Researcher: The target is a eukaryotic small GTP-binding protein domain.

Its sequence: MAFFTWLWDWLLWMFWATEMDVTIVGLQNAGKTSLLRVLAGGEFTIDSVPTIAFNKKEVKKGHVSIKCWDIGGQPRFRSMWERYCRDVNAIIFVVDAADKDAVPVAKEELHALLEKDTLASIPLLVLGNKSDLREKMSVDELIEGLELKKVVGREISCYGVSAKAETNLEAVLQWLVARSGK

The starting minibinder: GDAEIARRFLARLRRWEAELERLEAEYERARSRAELDAIAERVMRVADRVKETYRRVRAREFSPEDRRRLRRQFIKLMLMIGTLMFRILARLAQ

This is the structural model for those sequences.
């Protein structure tokens, strides 16, 4: 077995061995479900739970909970996002790095979410997902296009990842585990 | 008592932290693939011990205070192992 497979298994074990609540959000088709499936591995079932406002996907094992949903398209539901993001250890915001046309909308939704005072202390991880085979935005381009430098008073990081190719996901798992526990 | 058992687990975890620090120093000095491979194998053996100890700790009940101390130390070791192994693999891929 290759050392890379060992490292990935270690990181997954490490993550699921912690205590953490994580929320994954982003526009439709940003790659959130693919990311959730990779983090869950082959031994977990992803539940699709319809609500009145939206469909939610979640995975739970032990003391770790990951909840995932689409933002955008229904501004009237923004107050519900606050409810589901409250008291989590981290918020992951996923953007399709190959879809430059989605960035203005993604920016608007991200900043609307972050303006909620009840979420001010929660660390934010922005992921540029590169699931397409075409040209992708760099981390610097995402920081500029999403105006992440305007985010103050909050821990924020931005990584380029690929949920399909499983690249740079080790950094995501380590970032999350560092912010685990109660 | 349970507090003594918690101290024994913490002492064991601190010994592995010290070994990982030595492996980190060896990594910084390593110049060959054979040296990197040997360091990776030793990291994997420490990781096995950490996993075994984690299972034993989870099978016991400790005071909330001792449980927090153990968890903090485990998270530290888990991240040290992941970070060092990632660095080794990045160099092996060059």
């Amino acid at each position: 077995m290759a050392f890379f497979t060992w490292l990935w298994d270690w990181l997954l074990w490490m993550f699921w061995a912690t205590e953490m609540d994580v929320t994954i959000v982003g526009l439709q088709n940003a790659g959130k479900t693919s990311l959730l499936r990779v983090l869950a591995g082959g031994e977990f079932t992803i539940d699709s739970v319809p609500t009145i406002a939206f469909n939610k996907k979640e995975v739970k094992k032990g003391h770790v909970s990951i909840k995932c949903w689409d933002i955008g398209g229904q501004p009237r539901f923004r107050s519900m996002w606050e409810r589901y993001c409250r008291d989590v250890n981290a918020i992951i915001f996923v953007v399709d790095a190959a879809d430059k046309d989605a960035v203005p909308v993604a920016k608007e939704e991200l900043h609307a979410l972050l303006e909620k005072d009840t979420l001010a202390s929660i660390p934010l991880l922005v992921l540029g997902n590169k699931s397409d085979l075409r040209e992708k935005m760099s981390v610097d381009e995402l920081i500029e296009g999403l105006e992440l430098k305007k985010v103050v008073g909050r821990e924020i990081s931005c990584y380029g990842v690929s949920a399909k190719a499983e690249t740079n996901l080790e950094a995501v798992l380590q970032w999350l585990v560092a912010r685990s526990g109660k | 008592g349970d507090a003594e058992i918690a101290r024994r687990f913490l002492a064991r975890l601190r010994r592995w932290e010290a070994e990982l620090e030595r492996l980190e120093a060896e990594y910084e000095r390593a110049r060959s693939r054979a040296e990197l491979d040997a360091i990776a194998e030793r990291v994997m053996r420490v990781a096995d011990r950490v996993k075994e100890t984690y299972r034993r700790v989870r099978a016991r009940e400790f005071s909330p205070e001792d449980r927090r101390r153990l968890r903090r130390q485990f998270i530290k070791l888990m991240l040290m192992i992941g970070t060092l192994m990632f660095r080794i693999l990045a160099r092996l891929a060059q």

Modeller: All structures and outcomes here are computed, not measured, with each effect drawn from comparing predicted interfaces.

Researcher: Does the binder variant p.Asp37Glu/p.Arg71His/p.Thr83Arg show enhanced affinity over the starting design?

Modeller: Yes, predicted affinity is enhanced, and this becomes the baseline. On binder helix 2, the longer Glu37 rests against target Phe3, which Asp37 only grazed, and binder Glu41 joins it. On helix 3, position 71 trades a salt bridge with target Glu19 for contact with target Gly181. Binder Arg83, like the threonine, only brushes target Gln174. Better coverage of Phe3 may help, but no single replacement can take the credit.

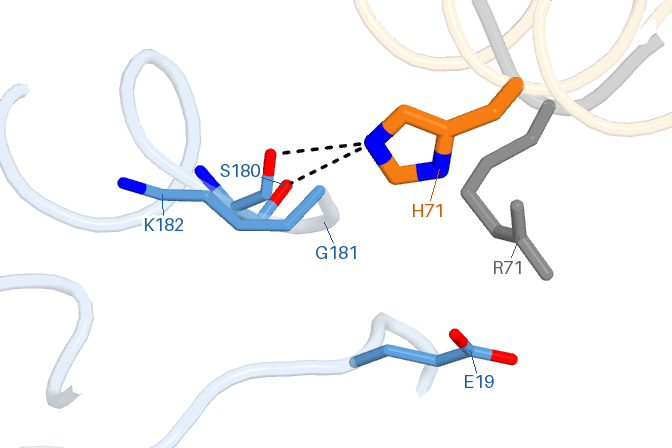
Binder p.Arg71His with target Glu19, Ser180, Gly181 and Lys182, showing the old side chain in gray, the new in orange and target residues in blue. Here and below, any dashes link polar atoms that lie close in one sampled model; only those that persist from model to model count as bonds in the text.

Researcher: Suppose p.Lys51Leu/p.Leu92Trp is introduced. What happens to binding?

Modeller: Predicted binding decreases sharply, so the baseline stands. Binder Lys51 lies against target Trp10 and Trp13, as lysine's long hydrocarbon stem allows, while leucine keeps only Trp13. The bulky Trp92 leaves target Phe3 for target Met1 and Phe4. Binder Ala93 also meets Phe4, and binder Phe86 loses target Glu170. Uncovering either Trp10 or Phe3 could explain the drop.

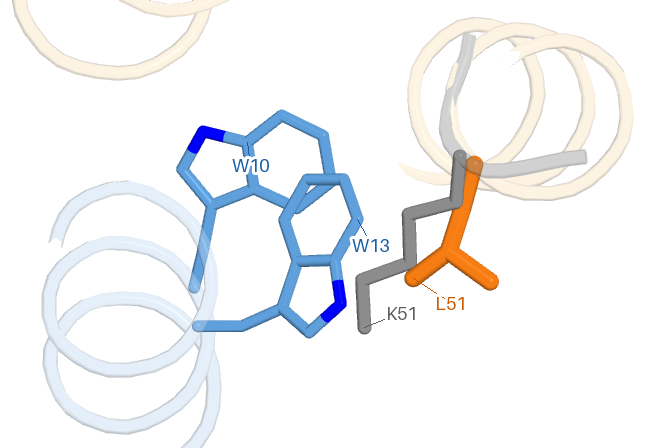
Binder p.Lys51Leu with target Trp10 and Trp13.

Researcher: Does p.Ile81Val bind the target more tightly than the baseline does?

Modeller: No, it is predicted to bind about as tightly, and Ile81 stays. Both side chains reach target Trp6 and Trp10 from helix 3, which suggests that isoleucine's extra carbon adds little against these rings.

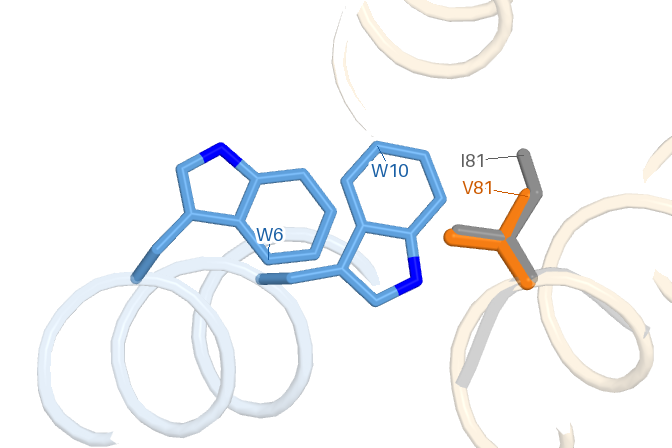
Binder p.Ile81Val with target Trp6 and Trp10.

Researcher: Is affinity enhanced with p.Glu37Arg/p.Glu41Pro/p.Met78Arg?

Modeller: No, modelled affinity is greatly diminished, and none is kept. Binder Arg37 only skims target Phe3, and Pro41 loses that contact altogether. Binder Arg78 retains methionine's contacts with target Trp10, Trp13 and Met14, and adds target Ala17, including a hydrogen bond to its backbone. Elsewhere, binder Val50 gains Trp10 and binder His71 leaves target Gly181. Proline may distort helix 2, and a charge among greasy side chains may be costly, but this round cannot separate those effects.

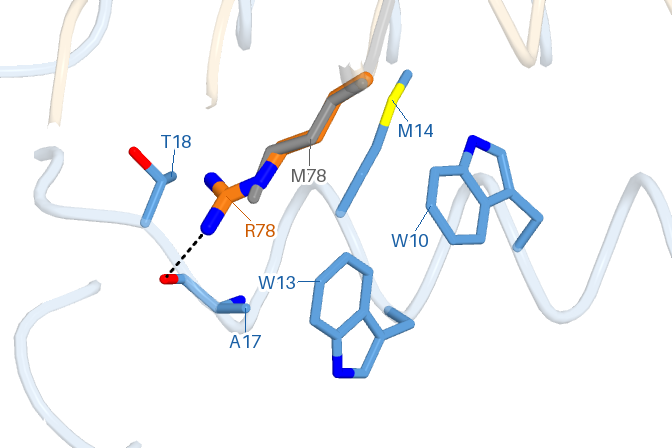
Binder p.Met78Arg with target Trp10, Trp13, Met14, Ala17 and Thr18.

Researcher: What happens to binding with p.Ala40Met/p.Arg58Ser/p.His71Ser?

Modeller: Binding is predicted to decrease, leaving the baseline unchanged. Binder Arg58 makes a salt bridge with target Glu19 and a hydrogen bond to target His63, while binder His71 meets target Gly181. Neither serine holds a lasting contact, probably because it is too short. Binder Met40 touches target Phe3 as alanine did, but binder Glu37 and Glu41 lose that ring, and binder Ile75 loses target Val177. New contacts elsewhere with target Trp6 and Trp10 apparently fail to compensate.

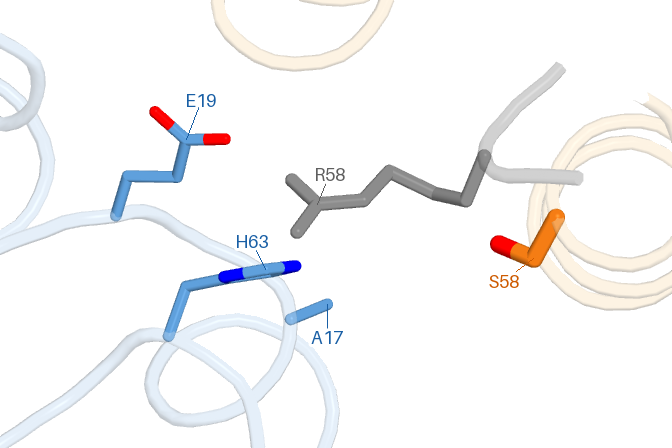
Binder p.Arg58Ser with target Ala17, Glu19 and His63.

Researcher: Does p.Tyr54Leu bind more tightly than the baseline?

Modeller: No, about as tightly in the prediction, so Tyr54 remains. From helix 2, the tyrosine lies against target Trp13 and Ala17 and hydrogen-bonds to the Ala17 backbone. Leucine keeps only Trp13, which suggests that the link to Ala17 contributes little.

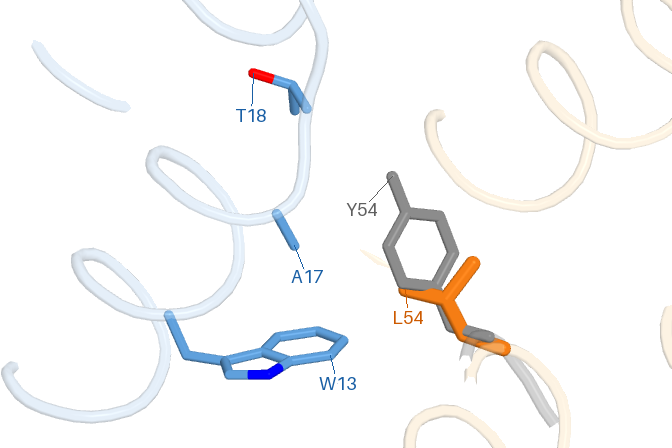
Binder p.Tyr54Leu with target Trp13, Ala17 and Thr18.

Researcher: Does p.Tyr54Phe/p.Leu79Val/p.Leu89Phe show enhanced affinity?

Modeller: No, computed affinity is diminished, and the set is dropped. Binder Phe54 keeps target Trp13 and Ala17 but lacks the hydroxyl for the hydrogen bond. On helix 3, Leu79 nestles among target Met14, Gln174, Val177 and Ala178, whereas valine merely grazes Met14 and Val177. Binder Phe89 holds target Phe3 and Phe4 but loses Leu7. Binder Glu41 and His71 also lose contacts. Since the previous round tolerates losing that hydrogen bond, positions 79 and 89 are the likelier causes.

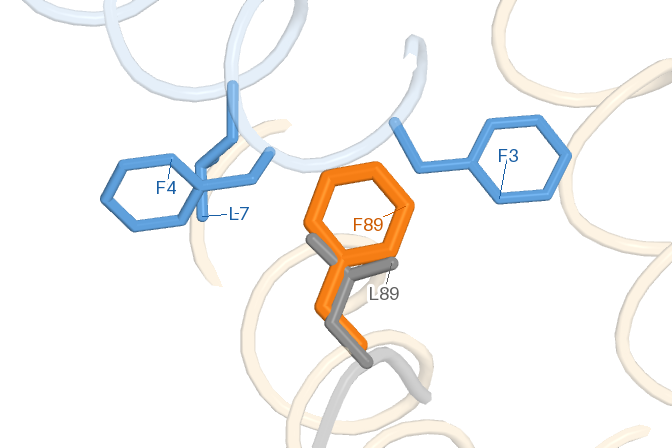
Binder p.Leu89Phe with target Phe3, Phe4 and Leu7.

Researcher: If p.Tyr54Met goes in, what happens to binding?

Modeller: Predicted binding stays put, as does the baseline. Methionine touches target Trp13 and Ala17 without tyrosine's hydrogen bond, and binder Ile75 picks up target Thr18. Every side chain tried at binder position 54 reaches Trp13, so a sizeable hydrophobic group may be enough there.

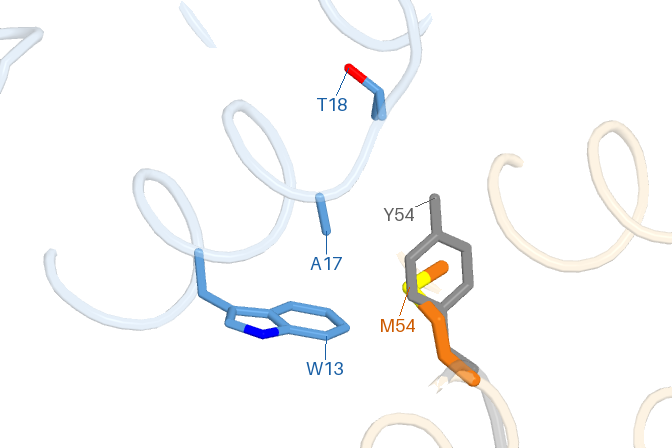
Binder p.Tyr54Met with target Trp13, Ala17 and Thr18.

Researcher: Does p.Ile75Val hold the target more tightly than the baseline does?

Modeller: Yes, it is predicted to bind more tightly, and Val75 enters the baseline. This helix 3 position sits against target Val177 both before and after, so the contacts don't explain the gain. The smaller side chain might simply fit the space more comfortably.

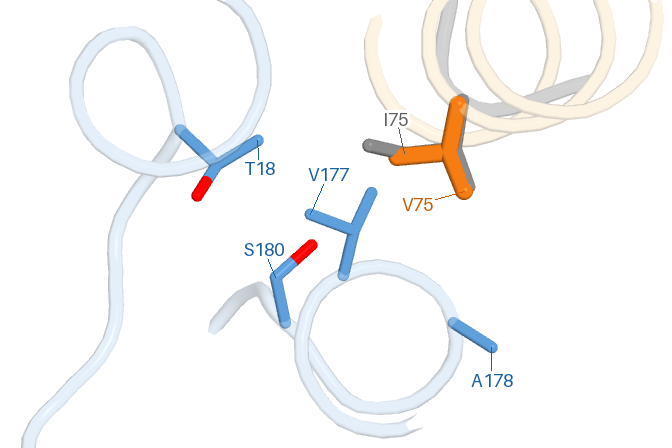
Binder p.Ile75Val with target Thr18, Val177, Ala178 and Ser180.

Researcher: Does p.Gly1Ser enhance affinity over that new baseline?

Modeller: No, predicted affinity is comparable, and Gly1 stays. Neither residue makes lasting contact with the target from the loop at the binder's amino terminus. Binder Met85 loses target Leu7, with no evident cost.

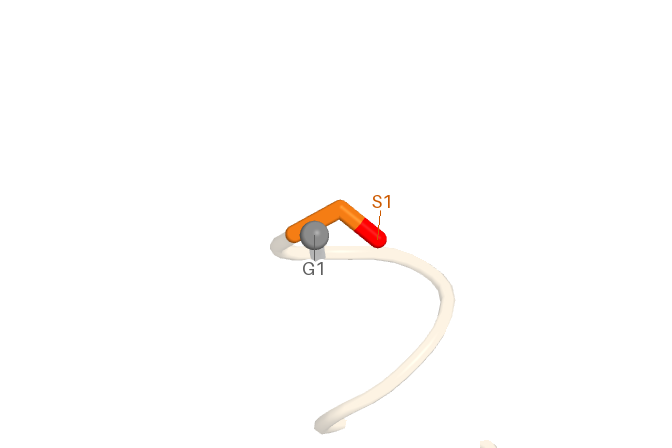
Binder p.Gly1Ser, with no target residue near enough to be drawn.

Researcher: What does introducing p.Gly82Thr/p.Phe86Ile do to binding?

Modeller: Modelled binding increases, and both replacements join the baseline. Binder Gly82, on helix 3, only brushes target Leu7, Trp10 and Leu11. Threonine hydrogen-bonds to Trp10 and leans on target Gln174. Binder Ile86 keeps phenylalanine's contacts with target Leu7 and Glu170. There are losses too: binder Met78's backbone hydrogen bond to Trp10, binder Leu79's contact with target Met14, and binder Ile81's with target Trp6. Threonine plausibly fills a gap while offering the tryptophan a polar partner, though neither replacement is tried alone.

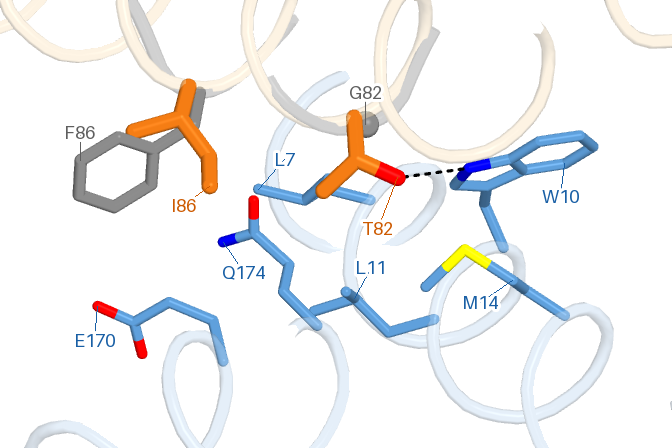
Binder p.Gly82Thr/p.Phe86Ile with target Leu7, Trp10, Leu11, Met14, Glu170 and Gln174.

Researcher: Does p.Glu37Ala bind more tightly than the baseline?

Modeller: No, it is expected to bind about as tightly, so Glu37 is retained. Alanine still meets target Phe3 from helix 2, suggesting that this contact needs neither charge nor length. Binder Arg83 loses a hydrogen bond it has in the baseline to target Gln174, without apparent penalty.

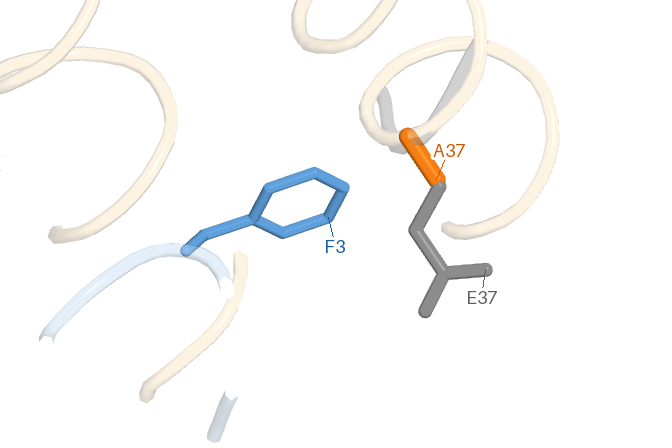
Binder p.Glu37Ala with target Phe3.

Researcher: Does p.Leu79Val on its own show enhanced affinity?

Modeller: No, predicted affinity is greatly diminished, and Leu79 stays. Leucine reaches Gln174, Val177 and Ala178 on a target helix, while valine keeps no stable contact. The hydrogen bond from binder Arg83 to Gln174 also goes, but it goes harmlessly in the previous round. The likely cause is therefore reach: valine is hydrophobic too, yet seems too short to span this gap.

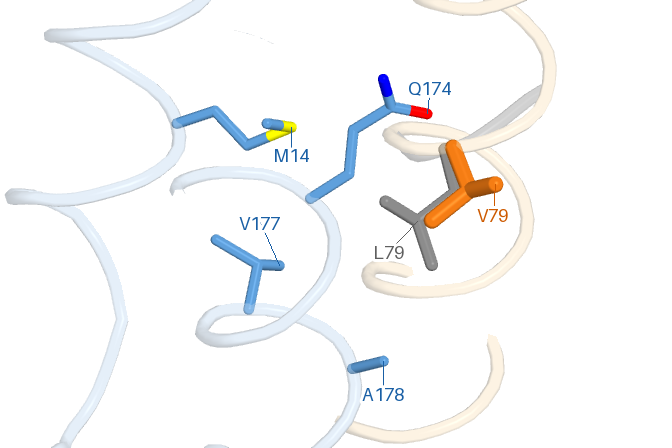
Binder p.Leu79Val with target Met14, Gln174, Val177 and Ala178.

Researcher: Suppose the binder takes p.Met44Tyr/p.Val75Leu/p.Ile86His. What happens to binding?

Modeller: Computed binding decreases steeply, and the baseline holds. Binder Met44 spans target Phe3 and Trp6, but tyrosine keeps only Trp6, and binder Glu37, Ala40 and Glu41 all lose Phe3 as well. Binder Leu75 still meets target Val177. The more polar His86 keeps target Leu7 but loses Glu170. The separation of helix 2 from Phe3 is a plausible cause, although any of the replacements could contribute.

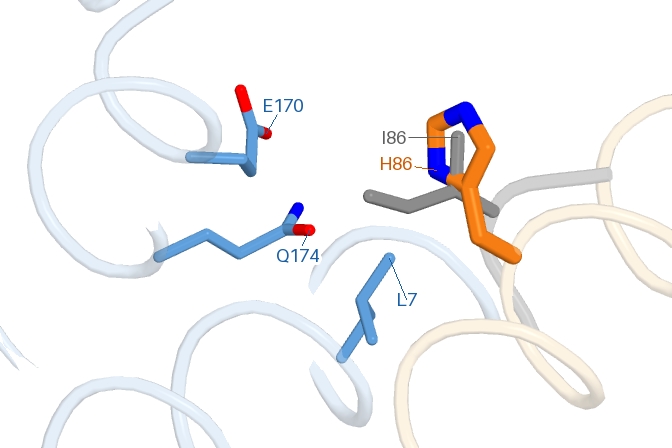
Binder p.Ile86His with target Leu7, Glu170 and Gln174.

Researcher: Does p.Lys51Trp/p.Met85Val/p.Leu89Val bind more tightly than the baseline?

Modeller: No, less tightly by prediction, so none is carried forward. Binder Trp51 keeps target Trp13 and gains Met14 and Ala17, but gives up Trp10. Binder position 85 switches from target Trp6 to Phe3 and Leu7. Binder Val89 only skims target Phe3 and Phe4, where leucine covered both and Leu7. Other contacts rearrange, with binder Tyr54 moving from Trp13 to Met14. Both replacements tried at position 51 lose Trp10, and both at 89 lose Leu7, which may matter, though none is isolated.

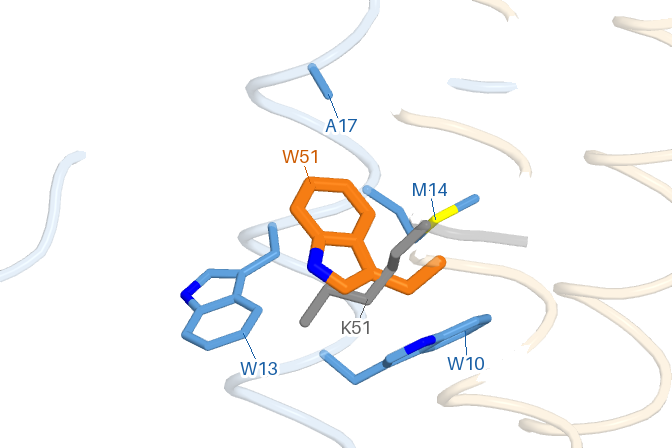
Binder p.Lys51Trp with target Trp10, Trp13, Met14 and Ala17.

Researcher: Which design is best overall?

Modeller: The one carrying p.Asp37Glu/p.Arg71His/p.Ile75Val/p.Gly82Thr/p.Thr83Arg/p.Phe86Ile. It is predicted to bind far better than the start, and its interface is modelled with confidence.

Its sequence: GDAEIARRFLARLRRWEAELERLEAEYERARSRAELEAIAERVMRVADRVKETYRRVRAREFSPEDRRRLHRQFVKLMLMITRLMIRILARLAQ

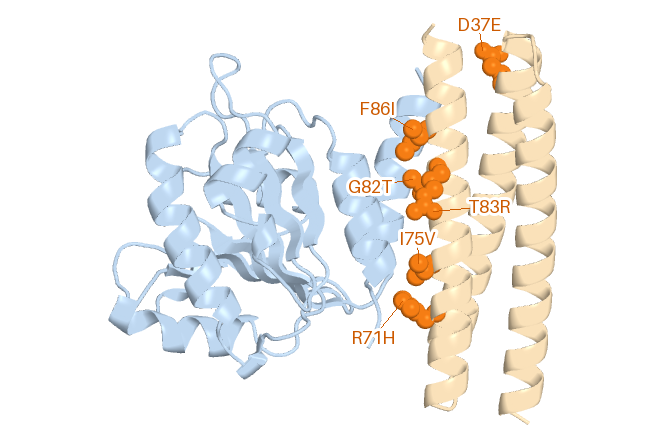
The whole final complex, with the target in pale blue, the binder in pale orange and side chains that differ from the start as orange spheres.

Researcher: What does this target want from a binder?

Modeller: The predictions favor broad nonpolar coverage of the target's aromatic amino-terminal helix. Binder positions 37, 40 and 41, with Met44, Leu89 and Leu92, surround target Phe3. Binder Ala47, Lys51, Tyr54, Met78, Ile81 and Met85 line target Trp6, Trp10 and Trp13. Against the target helix bearing Val177, the clearest preferences are leucine's reach at binder position 79 and compact valine at 75. Binder Thr82, which hydrogen-bonds to Trp10, is favored together with aliphatic Ile86.

At the edge, the favored design uses polar side chains for hydrogen bonds: binder Arg58 to target His63, binder His71 to target Ser180 and Gly181, and binder Arg83 to target Gln174. Alanine at 37, leucine or methionine at 54, and valine at 81 are tolerated.

The predictions argue most directly against shortening Leu79. On the weaker evidence of combined replacements, they also disfavor proline in helix 2, arginine at 78, serines at 58 and 71, and side chains that pull position 44 off Phe3, 51 off Trp10 or 89 off Leu7 on the target.